Side-chain swaps in a minibinder against a ubiquinone biosynthesis O-methyltransferase

The target is a ubiquinone biosynthesis O-methyltransferase from the Terrabacteria group.

Target sequence: MNLNELYERFEEDKRLNTNKANSIEFLTSISYIDKFLKKGMKILDIGAGTGAYSIYYASKGYDVTAVEPVEKNLEVIKAKALDKNLKINIQQGNALDLSHLPAESFDVVLCFGPLYHVDTDEKKLKCIEETKRVCKKNGKIFYAYLSNDMVFITESILYNKEYLGGPHYDHNTFKLADMPFCFMTVSHMEHLMELSKLKEVKHFAADGLSELLSEKINTFNEEQFKEWFRFHLYTCEKKELLGYSNHIVFIAEKQN

Starting binder sequence: MGQVSEDEAVARLVEEVAGIDDEEEFNNRVAELVGVHFDPDLVFLQYKKVRHRGQKLRKELRAQ

Predicted complex (target, then binder):
Amino acid sequence: MNLNELYERFEEDKRLNTNKANSIEFLTSISYIDKFLKKGMKILDIGAGTGAYSIYYASKGYDVTAVEPVEKNLEVIKAKALDKNLKINIQQGNALDLSHLPAESFDVVLCFGPLYHVDTDEKKLKCIEETKRVCKKNGKIFYAYLSNDMVFITESILYNKEYLGGPHYDHNTFKLADMPFCFMTVSHMEHLMELSKLKEVKHFAADGLSELLSEKINTFNEEQFKEWFRFHLYTCEKKELLGYSNHIVFIAEKQN
Amino acid sequence: MGQVSEDEAVARLVEEVAGIDDEEEFNNRVAELVGVHFDPDLVFLQYKKVRHRGQKLRKELRAQ
């Protein structure tokens, strides 16, 4: 999708009850997912939530399967699909057990959320192995995770300065306490991908500085926001900046 | 749709959790509530906002 097409999608996404700063993650993620999609491909959306990605790609004509553990969220996906006359294969389930899905069935697998809700590397690796199994050979798997380092910054700066020196991180390592959300560094994610024998295709900052700068970003007019977003896209793959994003996405390719 | 709708939802959730004294229970309840009320891209951001406001309200109630 070129930049103009991306801005047209931004106008549609205003209906999602969001603001400019909050839209950057979704707009960035779809710009990357779209690069790997061809007509007729099958998409698996794991941890689909209320269906933002599932609805978007079903509306573009893709064969979408959505897996979500929370029944109330499944009801929302069903309601959105009915309202838009969309067919989506909707299933209750979680990322640790996809055994009801056949192996090598999906061209693109979206794993947005599950890694922030499992608190051990063993559980993370189990999630990763399940996504590998259901992905076709040479298919693409998108893993979102929360940046330990950016979260330290946003907690301290935006919410509570008492976080600095407090009990919510290891003072020798700066590792943040897990649960109910779990955090990873860039190098931690790269290590798990290496252990899982997954090839890196891209590694990008989904939202960058958007939360930290949200008050200013939300004052931009449409032309200013387009230029800001263009700058975000210019920076989002820079390795030296990856850790300064709340959400980071690793795009993996399944090998033989 | 807009900022007012999101802020109103946050305010309702803050009131629901402010009575929970146990910190682990409080954090888990906030995470549960935001996971039901917000789109998945916003869940972590709204968790932080509701938790922060809830902690502030809980502190004010205890001071009374």

All structures and binding outcomes here are computed predictions, and none has been tested by experiment.

1. R29→K, in the binder's second helix, increases predicted affinity. Neither side chain makes a lasting contact with the target, so the contacts do not explain the gain. This variant becomes the parent, the design from which the next variant is made and against which it is judged.

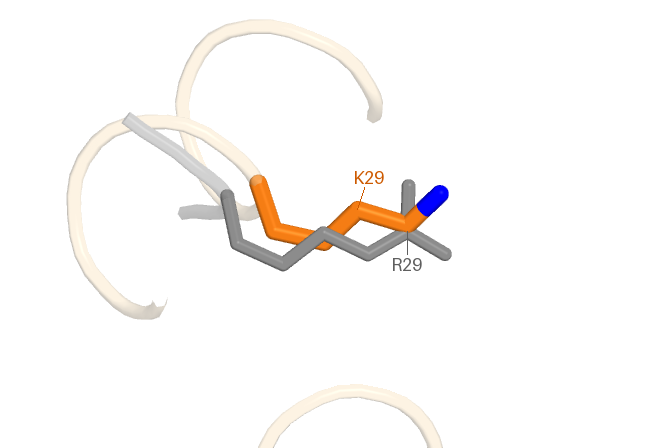
R29→K, with no target residue near enough to draw; close-ups show the old side chain in gray, the new one in orange and target residues in blue. The close-ups each come from a single predicted structure, whose polar contacts are dashed; the discussion ignores those that don't recur across predictions.

2. With E8→Y, E15→I and D39→V, computed binding goes down sharply, and no reliable pose emerges. Only the loop residue D39 had steady contacts, hydrogen-bonding to target T50, resting against A52 and forming a salt bridge with K80. Valine can make neither polar bond, a plausible cause, although the two helix 1 swaps may contribute.

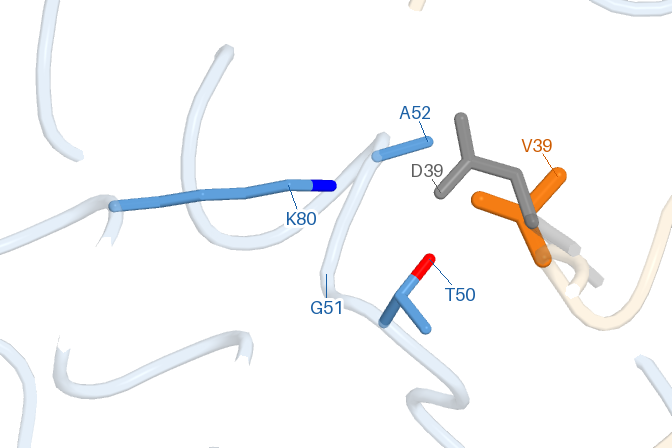
D39→V beside target T50, G51, A52 and K80.

3. Q3→N, N27→E and N28→F together are predicted to improve binding. In helix 2, both asparagines only grazed target P180, whereas E27 packs against it and F28 covers both M179 and P180. Binder N3 brushes target L16 and N17. Elsewhere, binder D39 trades its hydrogen bond to target T50 for a salt bridge with K14, binder P40 leaves target G49, and binder D41 loses its hydrogen bond to target Y53. Better burial of the nonpolar methionine and proline may explain the gain, but no swap is isolated. All three are carried forward.

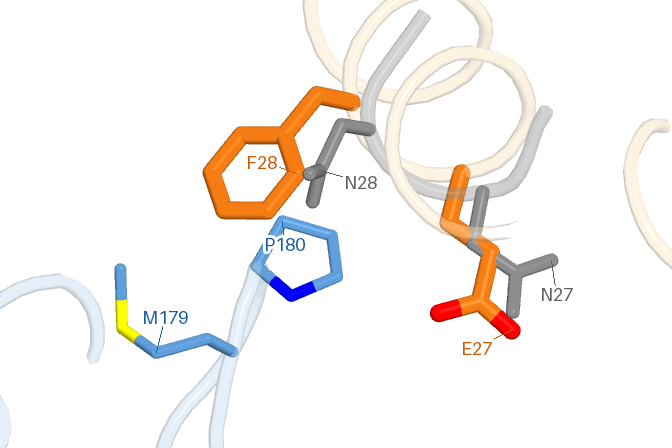
N28→F and N27→E beside target M179 and P180.

4. The K49→Y variant is expected to be a much weaker binder. In the parent, this helix 3 lysine lies against target Y159; with tyrosine, the binder cannot be placed with confidence. A rigid ring may fit poorly where a flexible chain sat.

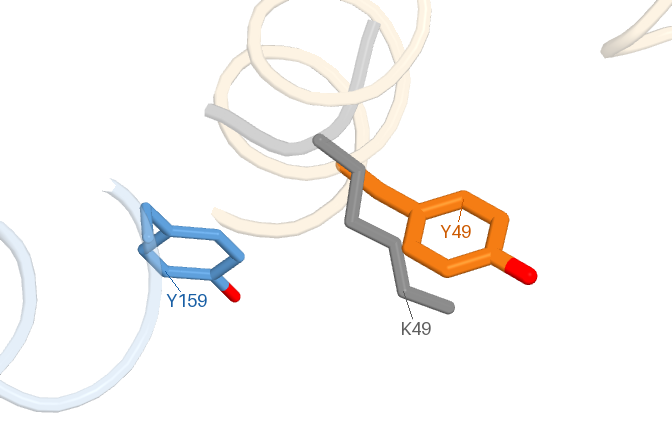
K49→Y beside target Y159.

5. Computed binding goes up with D41→P, at the start of helix 3. The aspartate formed a salt bridge with target K14 but also pressed against the like-charged E25. Proline instead packs against target F26 and Y53, and binder D39 regains its hydrogen bond to target T50. Proline suits the first turn of a helix, and here it probably relieves repulsion while offering the aromatic rings a compact nonpolar surface. This variant is the new parent.

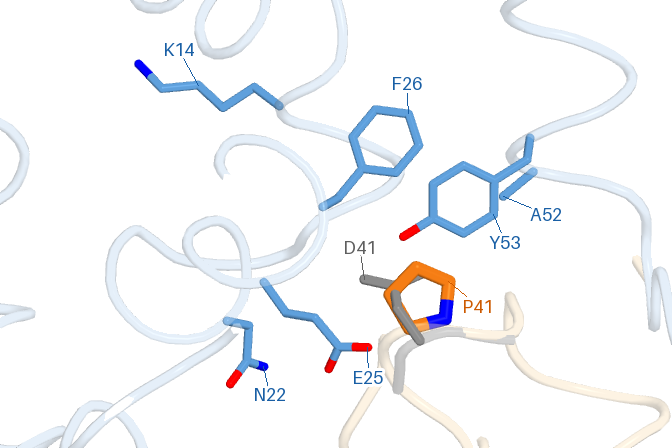
D41→P among target K14, E25, F26 and Y53.

6. K48→H is predicted to impair binding severely, leaving no dependable pose. From helix 3, the lysine hydrogen-bonded to target T154 and N246, lay along E155 and Y159, and formed a salt bridge with E211. Histidine is shorter and mostly neutral, so it probably lacks the reach and charge for this acidic site.

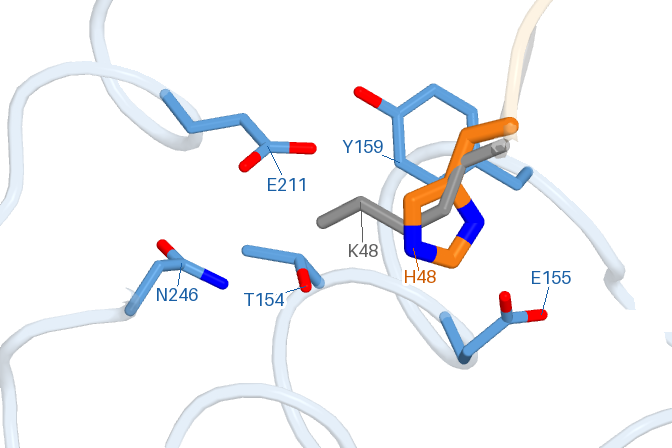
K48→H among target T154, E155, Y159, E211 and N246.

7. After F38→M, D39→N and L42→H, predicted affinity decreases greatly. In the binder's loop, position 38 loses its backbone hydrogen bond to target T50, while N39 still bonds to that threonine but gives up target A52 and the K80 salt bridge. In helix 3, H42 keeps leucine's contact with target N22, adds a hydrogen bond to its backbone and reaches N17. The loop losses may outweigh these additions, though the three effects cannot be separated.

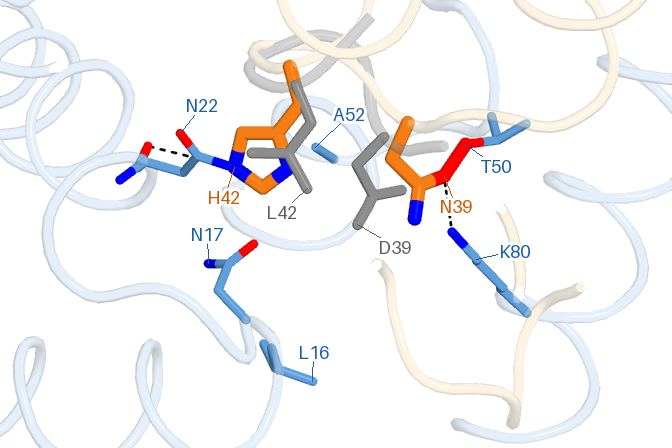
D39→N and L42→H near target N17, N22, T50, A52 and K80.

8. K49→L is expected to give a weaker binder. Leucine lies against target Y159 just as lysine did, so the contacts offer no explanation. Taken with the tyrosine variant, this suggests that the position benefits from lysine's charge or flexibility.

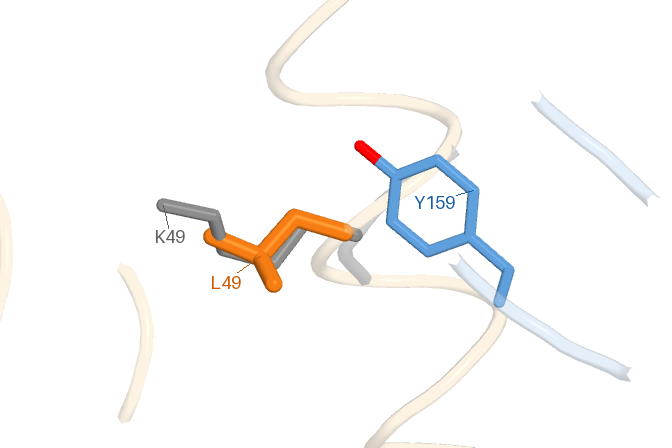
K49→L beside target Y159.

9. Computed binding goes down with V36→D in helix 2. Valine packed against target K72, whereas aspartate only skims T50, V70, K72 and N73 and forms no salt bridge. Binder L45 gains contact with target H247, but binder E27 leaves target P180. Nonpolar contact with the lysine seems more useful here than an opposite charge nearby.

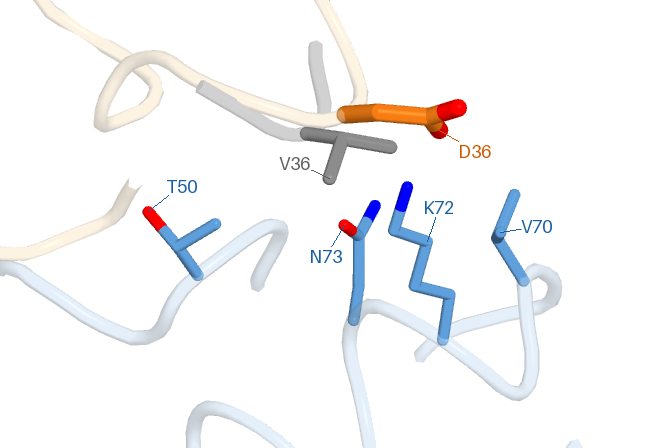
V36→D near target T50, V70, K72 and N73.

10. A31→I, D39→S and Y47→L are predicted to impair binding heavily, and the pose becomes uncertain. In the parent, A31 in helix 2 and Y47 in helix 3 both meet target P180, with the tyrosine also on F181, while binder D39 bonds to target T50 and K80. Crowding by isoleucine, loss of the aromatic ring and loss of the charge are all possible causes.

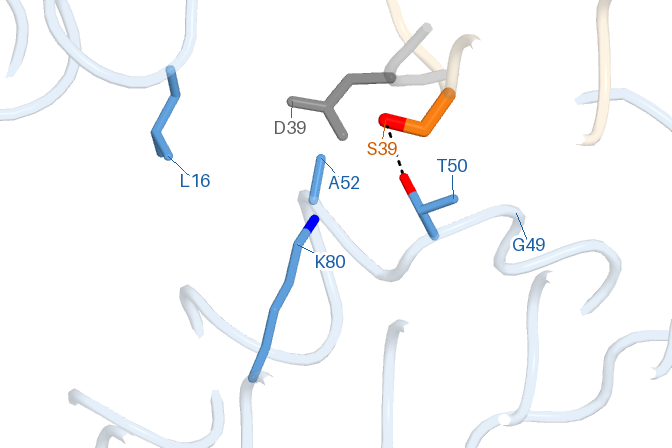
D39→S near target T50, A52 and K80.

11. G35→H, in helix 2, leaves predicted affinity essentially unchanged. Glycine made only glancing contact with target T50 and N73. The histidine bonds to target N73 through its backbone, hydrogen-bonds to H117, and packs against H117 and F181. Binder F38, however, loses its backbone bond to target T50, which may cancel these gains. The parent keeps glycine.

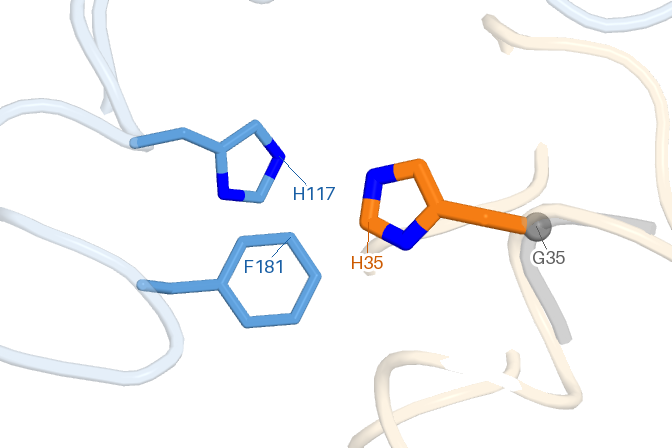
G35→H beside target H117 and F181.

12. Combining G35→T, D39→Y and K48→M sends computed binding down steeply, with no trustworthy pose. Binder G35 scarcely met the target, but the other two swaps remove the charges that paired with target K80 and E211. Losing both salt bridges is a likely reason, although no single swap can be blamed.

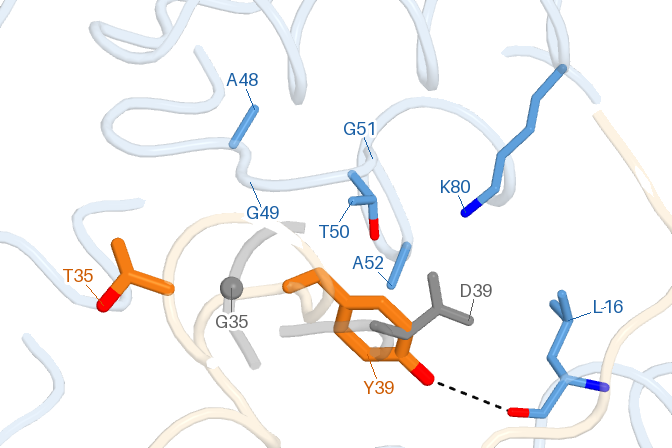
D39→Y and G35→T near target G49, T50, A52 and K80.

13. Predicted affinity decreases markedly with P41→K. Lysine still contacts target F26 and Y53, but the binder shifts: its E27 leaves target P180, its F38 loses the backbone bond to target T50, and its D39 loses the salt bridge to target K80. Since proline outperforms both an acid and a base, its compact, rigid shape probably matters beyond simply removing a negative charge.

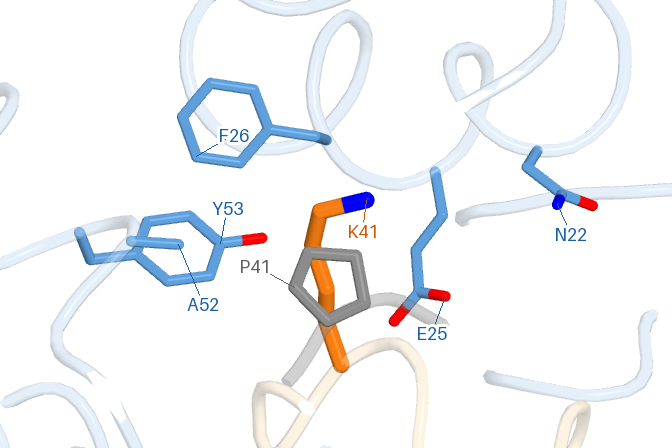
P41→K among target N22, E25, F26 and Y53.

14. The variant with E27→V, F44→I and L45→N is expected to be a far weaker binder and has no reliable pose. In the parent, F44 in helix 3 nestles among target L146, V151, F181, F183 and H247, binder L45 lies against target E211, and binder E27 meets target P180. Isoleucine may underfill the largely hydrophobic pocket, but the other swaps could also be responsible.

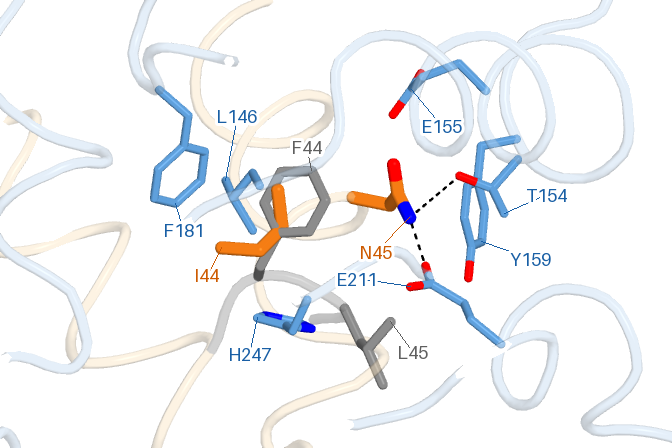
F44→I and L45→N near target L146, F181, E211 and H247.

15. F28→H, P41→D and K48→R cause a large decrease in predicted affinity. Binder H28 loses the packing against target M179 and P180, and binder D41 again sits by the like-charged target E25, despite a hydrogen bond to Y53. Binder R48 keeps most of lysine's contacts and adds a salt bridge to target E155, but loses N246. Binder E27 also leaves target P180, and binder F38 loses its bond to target T50. Arginine's own effect cannot be judged amid these changes.

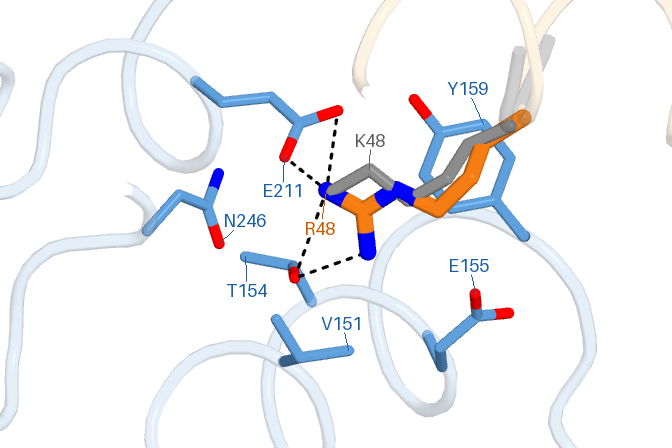
K48→R among target T154, E155, Y159, E211 and N246.

16. With D7→E, F26→L and Q46→N, one in each binder helix, computed binding goes up. None of these positions holds a steady target contact before or after, so the contacts leave the gain unexplained. All three swaps pass into the parent.

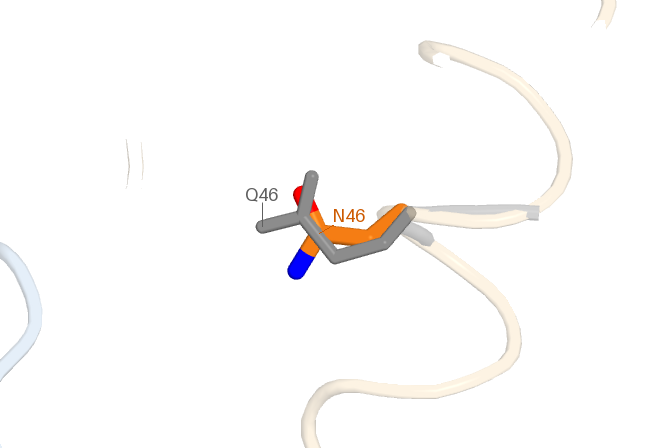
Q46→N, with no target residue near enough to draw.

17. E6→L, V36→D and F44→I are predicted to impair binding greatly, and the binder's placement is uncertain. In the parent, E6 in helix 1 hydrogen-bonds to target T18 and N22, which a leucine side chain cannot do. V36→D was already unfavorable alone, giving up packing against target K72, and F44→I again takes the ring out of the hydrophobic pocket. Each may contribute.

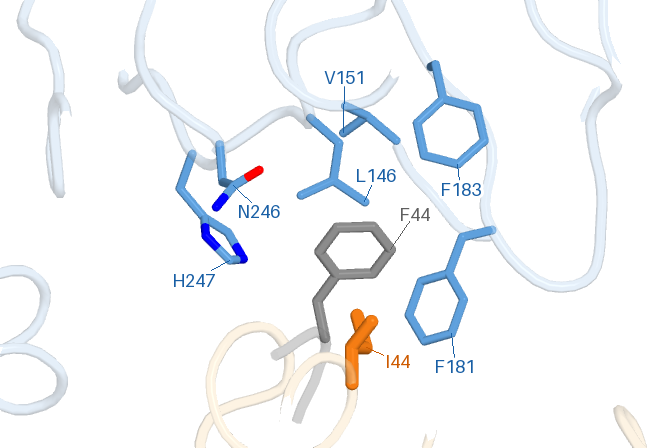
F44→I, overlaid on the parent's pose, among target L146, V151, F181, F183 and H247.

The best design is variant 16, whose predicted affinity is far above that of the starting binder and whose interface is modelled with confidence. It carries Q3→N, D7→E, F26→L, N27→E, N28→F, R29→K, D41→P and Q46→N.

Final binder sequence: MGNVSEEEAVARLVEEVAGIDDEEELEFKVAELVGVHFDPPLVFLNYKKVRHRGQKLRKELRAQ

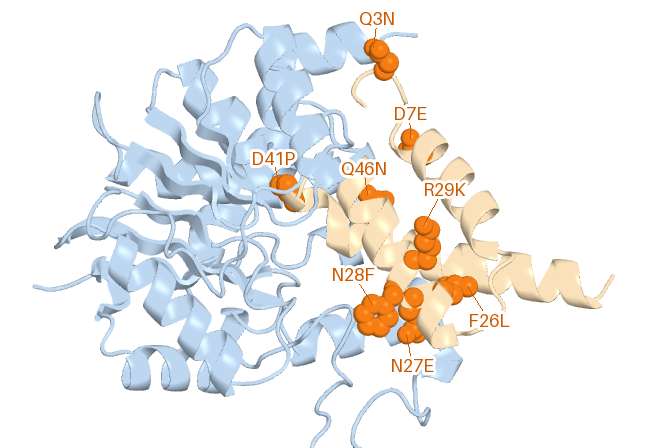
The final complex, with the target in pale blue, the binder in pale orange and side chains that differ from the start as orange spheres.

The predictions favor an interface centered on binder helix 3 and the loop before it. Single swaps give the clearest support for a compact proline at position 41 against target F26 and Y53, a long, positive lysine at 48 reaching target T154, E211 and N246, lysine at 49, and nonpolar valine at 36 against target K72.

Combined swaps suggest, less firmly, an aspartate at binder position 39 for target T50 and K80, an aromatic ring at 44 for the hydrophobic pocket, and close packing from positions 27, 28, 31 and 47 over target M179, P180 and F181. Binder R51 and H52 bond to target E155 and Y159, respectively, but are never varied.

The predictions disfavor either charge tried at binder position 41, aspartate at 36, histidine at 48, and leucine or tyrosine at 49. Added contacts alone are not enough: no variant that loses the backbone hydrogen bond from binder position 38 to target T50 improves computed binding.